Q: The target is a DUF192 domain-containing protein from Alphaproteobacteria.

Target sequence: MLYVVLSLLAWTAAAAAQERVPLTVETAAGVRHEFQVEIAATEAERNRGLMYRQELAPDHGMLFVFARPTRVTMWMKNTPLPLDMLFIGNDGRIVDLHERAVPYSLDTIAAGRRARYVLEVNGGTVERLGLAVGDRVTGAGVGG

Starting nanobody, numbered sequentially: EVQLVESGGGLVQAGGSLRLSCVASGIISSNAQRAWYRQPPGNERDWVATIGAQGTNYADSVKGRFTVSRDNAKNTLYLQMNSLEPEDTATYYCWDFKNRIWGQGTLVTVSS

The predicted pose of the binder on its target:
């Protein structure tokens, strides 16, 4: 009974029933970290992002896909999860990053370099895994 | 606050070597992610190399020729540049990712 009520409230604010695809980040040490990511490829999907999302598993994330490399801006509007943002170039390398974006903040977070993709993961992931600018991202169509 | 000062730039012949230094003042953690960028004349800044907690990454154009390292006791980031080419001519900047601050830059000119 309680689960039915939660699922009725969740379809507008909680995780959409979206298919996740594998994505790999390889550190400078050659360590591969696997993620399962939702794709935000349309303007509407990118604008929604992880808004209203209450939970995100440690190895889950969202990959924002842009038609061409651009100076991307992001924010935390309506976003209760603290997030790390990895800005990824056309060649799949991380070109910039922003750690522990503040929940609900309306401050603009701008990539310092042109990016084709943004990977959003739980806040603290960059520090925990030692991810860095120059790390290679593969999978989920990155590089294509 | 944190300030970064690059040094060691100059004129060098193609095939030569040069070592750049970036001294940081203020509080910097020993595992801080820091990077070298360069700005060729009339162009935007390009990423060169990053040093972080899990090691180092290099742009393809410098891999095998440049080495980034650091001396935490001196709060100094180094860039050893070997087998220099005229295309390496640029103003070189260091960058601190936590504080999001640039140094003033140091000019490297590689003559053919």
């Amino acid at each position: 009974m309680l689960y039915v009520v939660l699922s009725l409230l969740a379809w507008t604010a909680a995780a959409a029933a979206q298919e996740r695809v594998p994505l790999t980040v390889e550190t400078a040490a050659g360590v591969r970290h696997e993620f399962q990511v939702e794709i935000a490829a349309t303007e509407a999907e990118r604008n929604r992002g992880l808004m209203y999302r209450q939970e995100l598993a440690p190895d889950h994330g969202m990959l924002f896909v842009f038609a061409r490399p651009t100076r991307v801006t992001m924010w935390m509007k309506n976003t209760p999860l603290p997030l790390d943002m990895l800005f990824i170039g056309n060649d799949g390398r991380i070109v910039d990053l922003h750690e522990r974006a503040v929940p609900y903040s309306l401050d603009t977070i701008a990539a310092g370099r042109r990016a084709r993709y943004v990977l959003e993961v739980n806040g603290g992931t960059v520090e925990r895994l030692g991810l860095a600018v120059g790390d290679r991202v593969t999978g989920a169509g990155v590089g294509g | 606050e944190v300030q970064l000062v690059e040094s060691g730039g100059g004129l060098v012949q193609a095939g030569g070597s040069l070592r750049l230094s970036c001294v940081a003042s203020g509080i910097i953690s020993s595992n801080a992610q820091r990077a070298w960028y360069r700005q060729p004349p009339g162009n935007e800044r390009d990423w060169v190399a990053t040093i972080g907690a899990q090691g180092t990454n290099y742009a393809d154009s410098v891999k095998g020729r440049f080495t980034v390292s650091r001396d935490n006791a001196k709060n100094t980031l180094y860039l050893q540049m070997n087998s220099l080419e005229p295309e390496d001519t640029a103003t070189y900047y260091c960058w601190d990712f936590k504080n999001r601050i640039w140094g003033q830059g140091t000019l490297v000119t590689v003559s053919s």

A: All structures and binding outcomes here are computed by a model, not measured.

Q: What does R to K at position 100 of the binder do?

A: It is predicted to impair binding. In CDR3, R100 forms a salt bridge with target D96 and hydrogen-bonds to the backbone of target L97. With lysine, no reliable binding pose emerges. The charge remains, so arginine's reach and multiple hydrogen-bond donors probably matter.

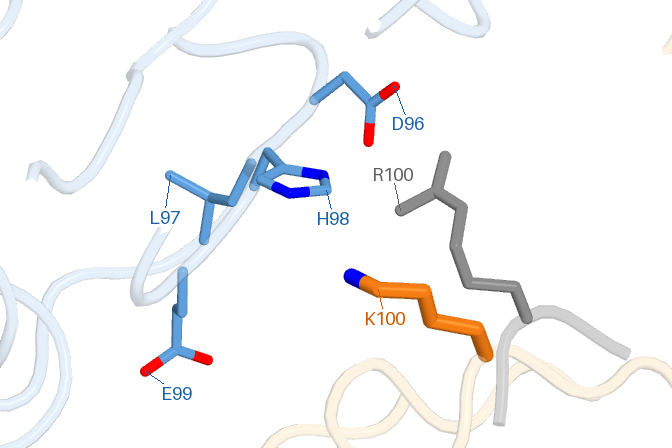
R to K at position 100 near target D96 and L97, with the old side chain gray, the new one orange and target residues blue. Dashes in these pictures mark polar contacts in a single prediction; the text goes by what most predictions agree on, which may be fewer bonds.

Q: What about Y to I at position 58, in CDR2?

A: The modelled interface improves, and this candidate becomes the running best. Tyrosine only grazes target R93, and isoleucine makes no lasting contact, so the contacts do not explain the gain.

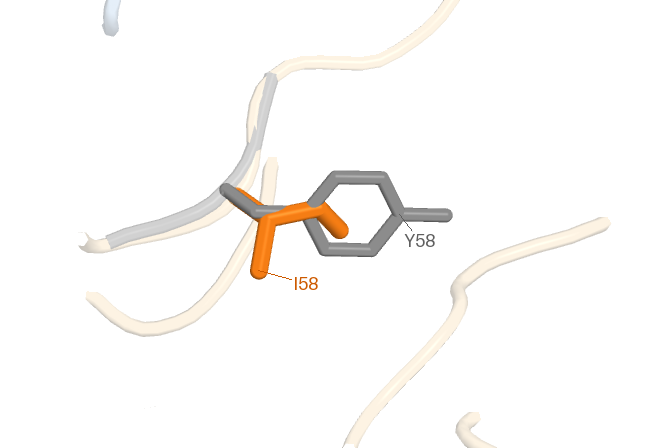
Y to I at position 58, with no target residue close enough to draw.

Q: And Q to M at position 33, in CDR1?

A: The modelled interface deteriorates. Glutamine hydrogen-bonds to the backbone of target L131 and V133 and rests against A132. Methionine touches target L97 and A132 but cannot supply those bonds, which likely outweigh the extra nonpolar contact.

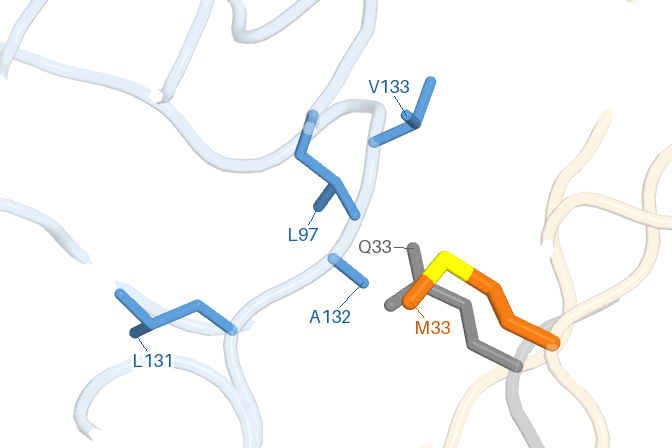
Q to M at position 33, beside target L97, L131, A132 and V133.

Q: How does R to K at position 100 fare with I58 in place?

A: Again, the substitution is predicted to impair binding. Lysine retains neither the salt bridge to target D96 nor the bond to target L97, and finds no consistent partner. Positive charge alone seems insufficient.

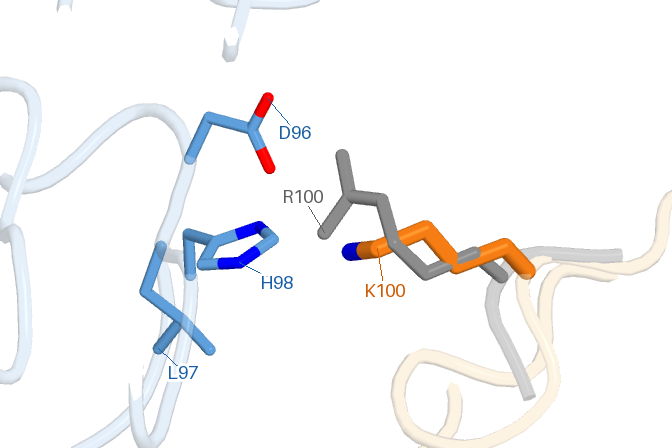
R to K at position 100, near target D96, L97 and H98.

Q: What follows from I to T at position 28 with Q to G at position 54?

A: The modelled interface deteriorates sharply, leaving no dependable pose. I28, in CDR1, has no regular target contact. Q54, in CDR2, lies against target T27 and G130 and shares a backbone hydrogen bond with A29. Glycine could remove that packing and loosen the loop, but the two substitutions cannot be judged separately.

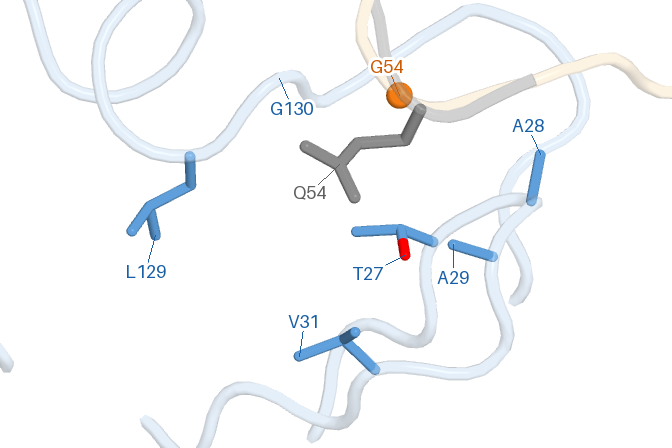
Q to G at position 54, overlaid on the earlier pose near target T27, A29 and G130.

Q: What happens with F to Y at position 97, in CDR3?

A: This is predicted to improve binding, and Y97 joins I58 in the running best. Both rings sit against target V133, while binder N57 picks up a contact with target A28. The added hydroxyl shows no hydrogen bond, so a subtle change in seating may be responsible.

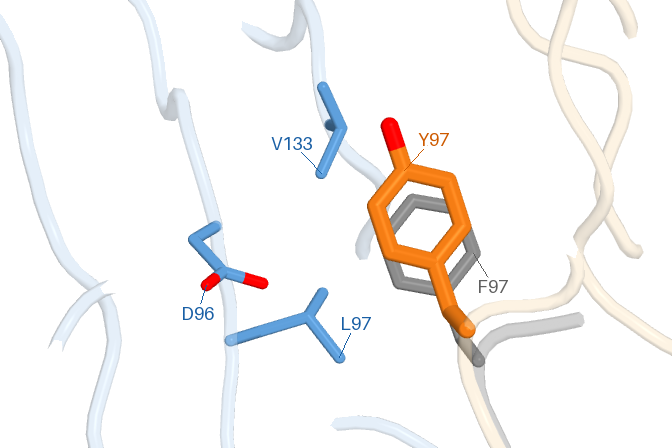
F to Y at position 97, beside target D96, L97 and V133.

Q: And G to S at position 55 with Y to H at position 97?

A: The pair is predicted to impair binding severely, and the nanobody has no convincing placement. Beforehand, G55 in CDR2 just brushes target A28, and Y97 meets target V133. Serine might disturb a turn that needs glycine, though this candidate cannot show which substitution is responsible.

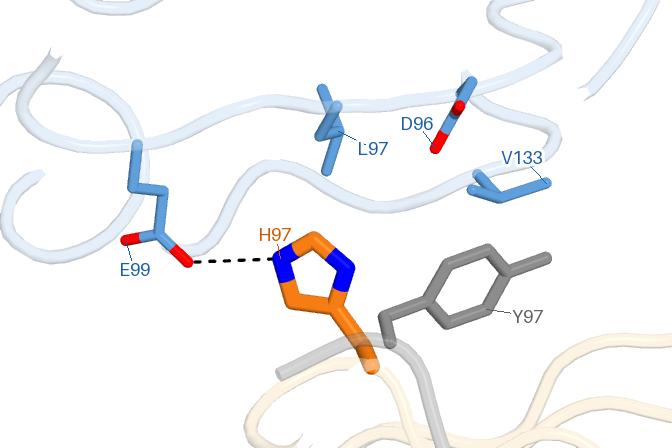
Y to H at position 97, near target D96, L97 and V133.

Q: What of A to G at position 32 with N to G at position 57?

A: The modelled interface deteriorates greatly, with the pose left uncertain. A32, in CDR1, makes no persistent contact. N57, in CDR2, nestles against target A28 and G134 and hydrogen-bonds to D135 and the V133 backbone. Losing its amide is a plausible cause, although either glycine could also loosen its loop.

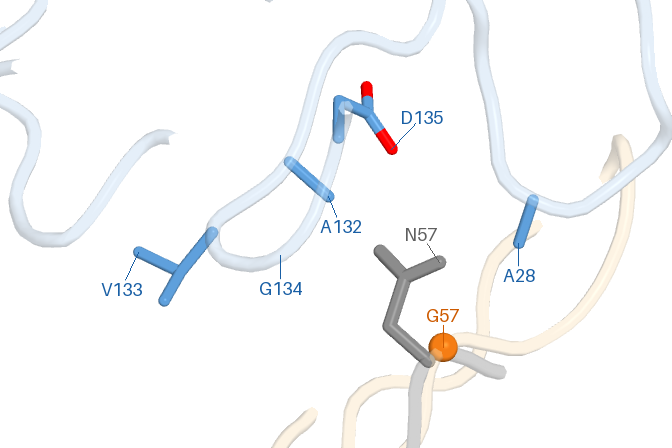
N to G at position 57, near target A28, V133, G134 and D135.

Q: How does R to Q at position 100 compare?

A: It is predicted to impair binding substantially. Neutral glutamine keeps neither of arginine's links to target D96 and L97. Elsewhere, binder Q33 and N57 lose their bonds to the backbone of target L131 and V133 respectively, and Y97 leaves V133. New contacts, from binder W47, D60 and W95 to target R93, R136 and V133 respectively, do not compensate. R100 seems to hold the wider interface in register.

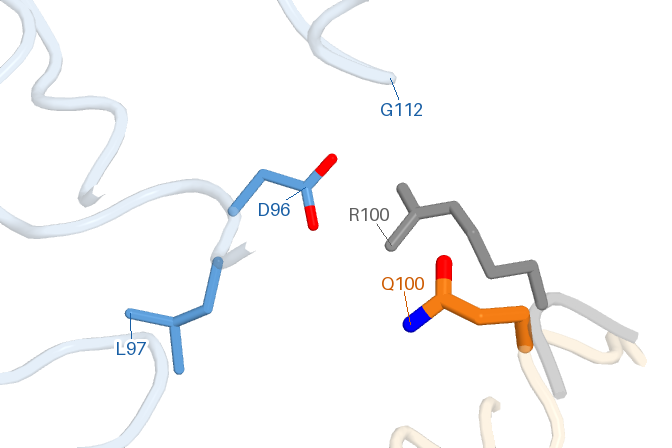
Q in place of R at position 100, near target D96, L97 and G112.

Q: What about T to R at position 50 with A to V at position 53?

A: The modelled interface deteriorates markedly, and no trustworthy pose remains. In CDR2, T50 sits against target V133, while A53 lightly touches target G130. Both replacements are bulkier, so crowding is plausible at either site.

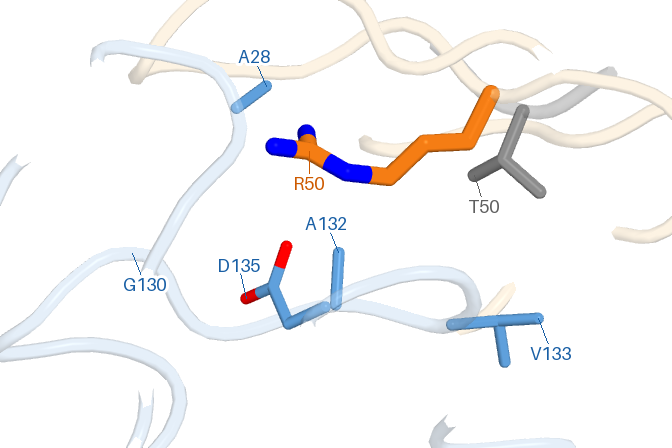
T to R at position 50, near target A132, V133 and D135.

Q: And Y to E at position 97?

A: Predicted binding is essentially unchanged, and the running best keeps tyrosine. Glutamate trades contact with target V133 for target L97, while bringing its negative charge near target D96. Despite that potential repulsion, the position appears not to require a ring.

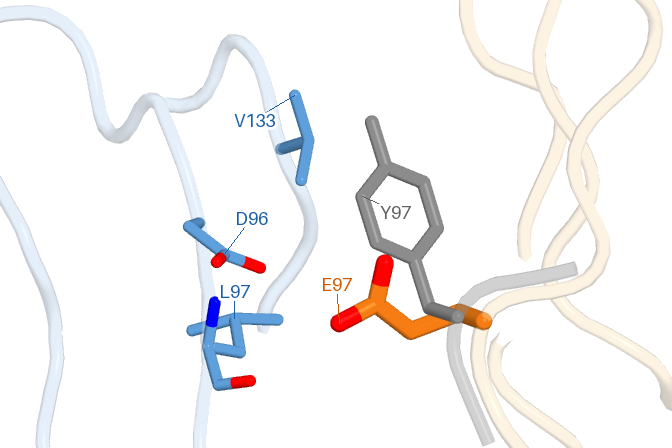
Y to E at position 97, beside target D96, L97 and V133.

Q: What does Q to I at position 33 do?

A: It is predicted to impair binding. Like methionine, isoleucine contacts target L97 and A132 but gives up the bonds to the L131 and V133 backbone. Both results suggest that this spot wants a hydrogen-bonding side chain.

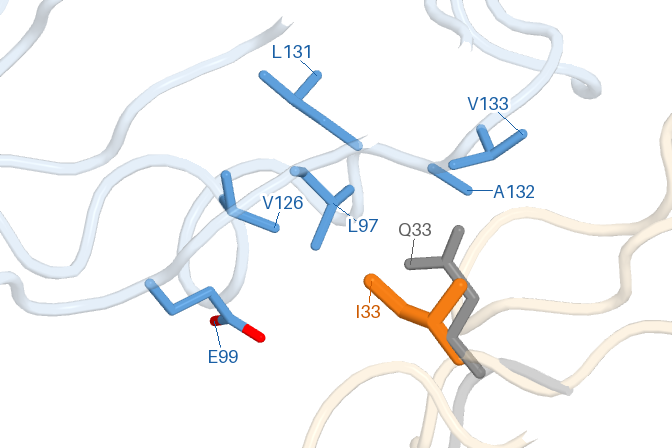
Q to I at position 33, among target L97, L131, A132 and V133.

Q: How about G to E at position 55?

A: The modelled interface deteriorates steeply, with no well-defined pose. Glycine's slight contact with target A28 hardly explains this. The loop may need glycine's backbone freedom or lack room for a side chain, which would also fit the serine candidate.

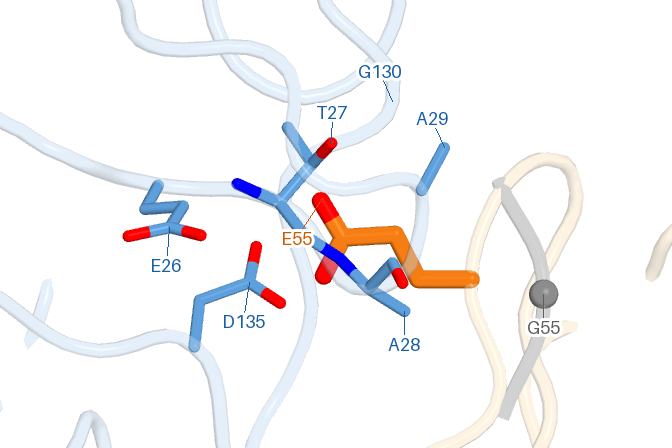
G to E at position 55, overlaid on the earlier pose near target E26, A28 and D135.

Q: And T to F at position 50?

A: This is predicted to impair binding heavily, leaving no credible pose. Threonine fits against target V133, and a phenyl ring probably needs too much space there, as arginine may.

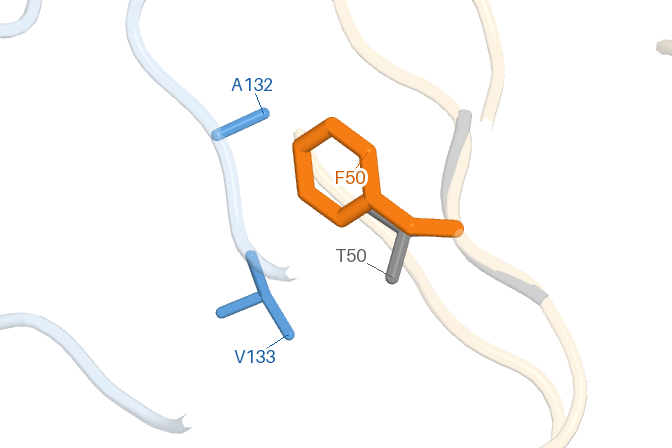
T to F at position 50, overlaid on the earlier pose beside target A132 and V133.

Q: What comes of R to Y at position 100?

A: The modelled interface deteriorates badly, and the placement becomes unreliable. Tyrosine cannot replace the salt bridge to target D96. With lysine and glutamine also falling short, arginine's ability to engage both target D96 and the L97 backbone looks important.

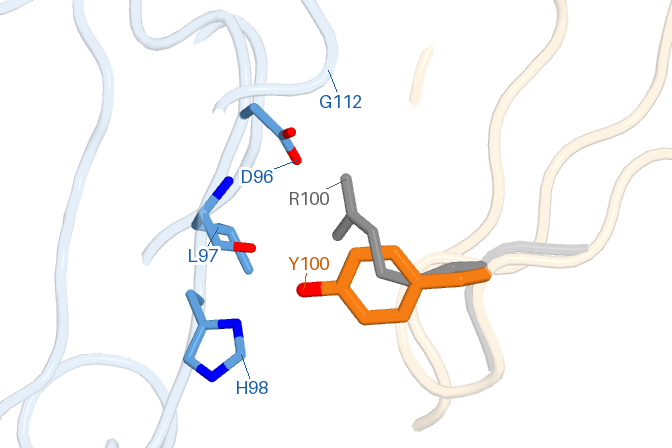
R to Y at position 100, overlaid on the earlier pose near target D96 and L97.

Q: What about T to I at position 50 with N to V at position 57?

A: Together they are predicted to impair binding drastically, with no secure pose. T50 contacts target V133, and N57 hydrogen-bonds to that residue's backbone and to target D135. Both replacements are nonpolar, which may strand polar target groups, but their separate effects are unknown.

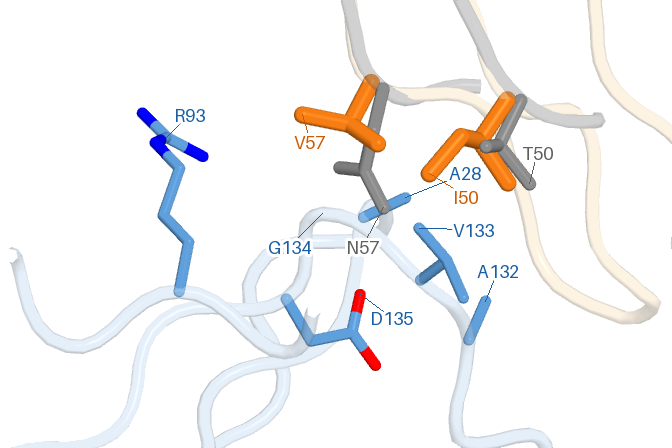
T to I at position 50 and N to V at position 57, overlaid on the earlier pose near target V133 and D135.

Q: And S to F at position 29 with Y to H at position 97?

A: The modelled interface improves, and both substitutions enter the running best. Neither residue at position 29, in CDR1, makes sustained target contact. Histidine leans on target L97, whereas tyrosine meets V133. Neither substitution can take sole credit, but histidine's acceptance here casts suspicion on serine 55 in the earlier pair.

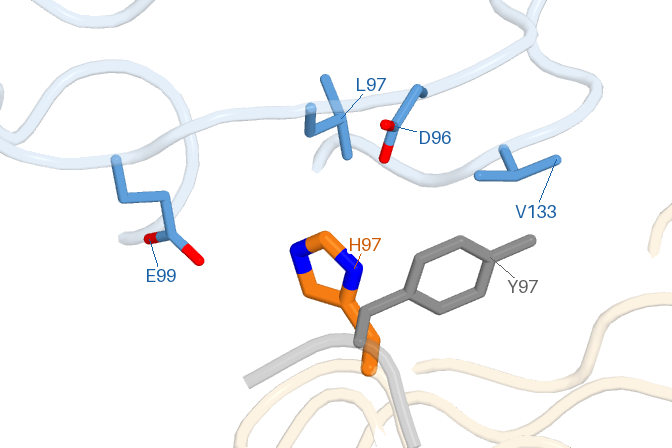
Y to H at position 97, beside target D96, L97, E99 and V133.

Q: Which design is best overall?

A: The one carrying F29, I58 and H97, which is predicted to improve binding greatly over the start and has a confidently modelled interface.

Its sequence: EVQLVESGGGLVQAGGSLRLSCVASGIIFSNAQRAWYRQPPGNERDWVATIGAQGTNIADSVKGRFTVSRDNAKNTLYLQMNSLEPEDTATYYCWDHKNRIWGQGTLVTVSS

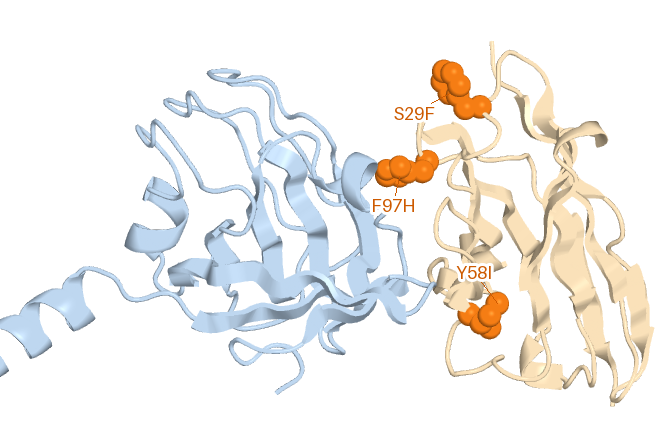
The final complex, with the target pale blue, the binder pale orange and side chains differing from the start as orange spheres.

Q: What does this target want from a binder?

A: The predictions favor arginine at binder position 100 for target D96 and L97, and glutamine at 33 for the backbone of target L131 and V133. They favor small, polar T50 against target V133 and N57 bonding to V133 and D135, with Q54 along target T27, A29 and G130. The evidence for 54 and 57 comes only from paired substitutions.

The framework contributes too in the final model. Binder W47 covers target V133 and G134, Y37 and W102 meet target R113, and E44 and D60 form salt bridges with target R114 and R93 respectively.

Binder position 97 accepts varied side chains, and I58 is favored without lasting target contact. The predictions argue against replacing R100, even with lysine, putting nonpolar residues at 33, adding bulk at 50, or giving up glycine at 55.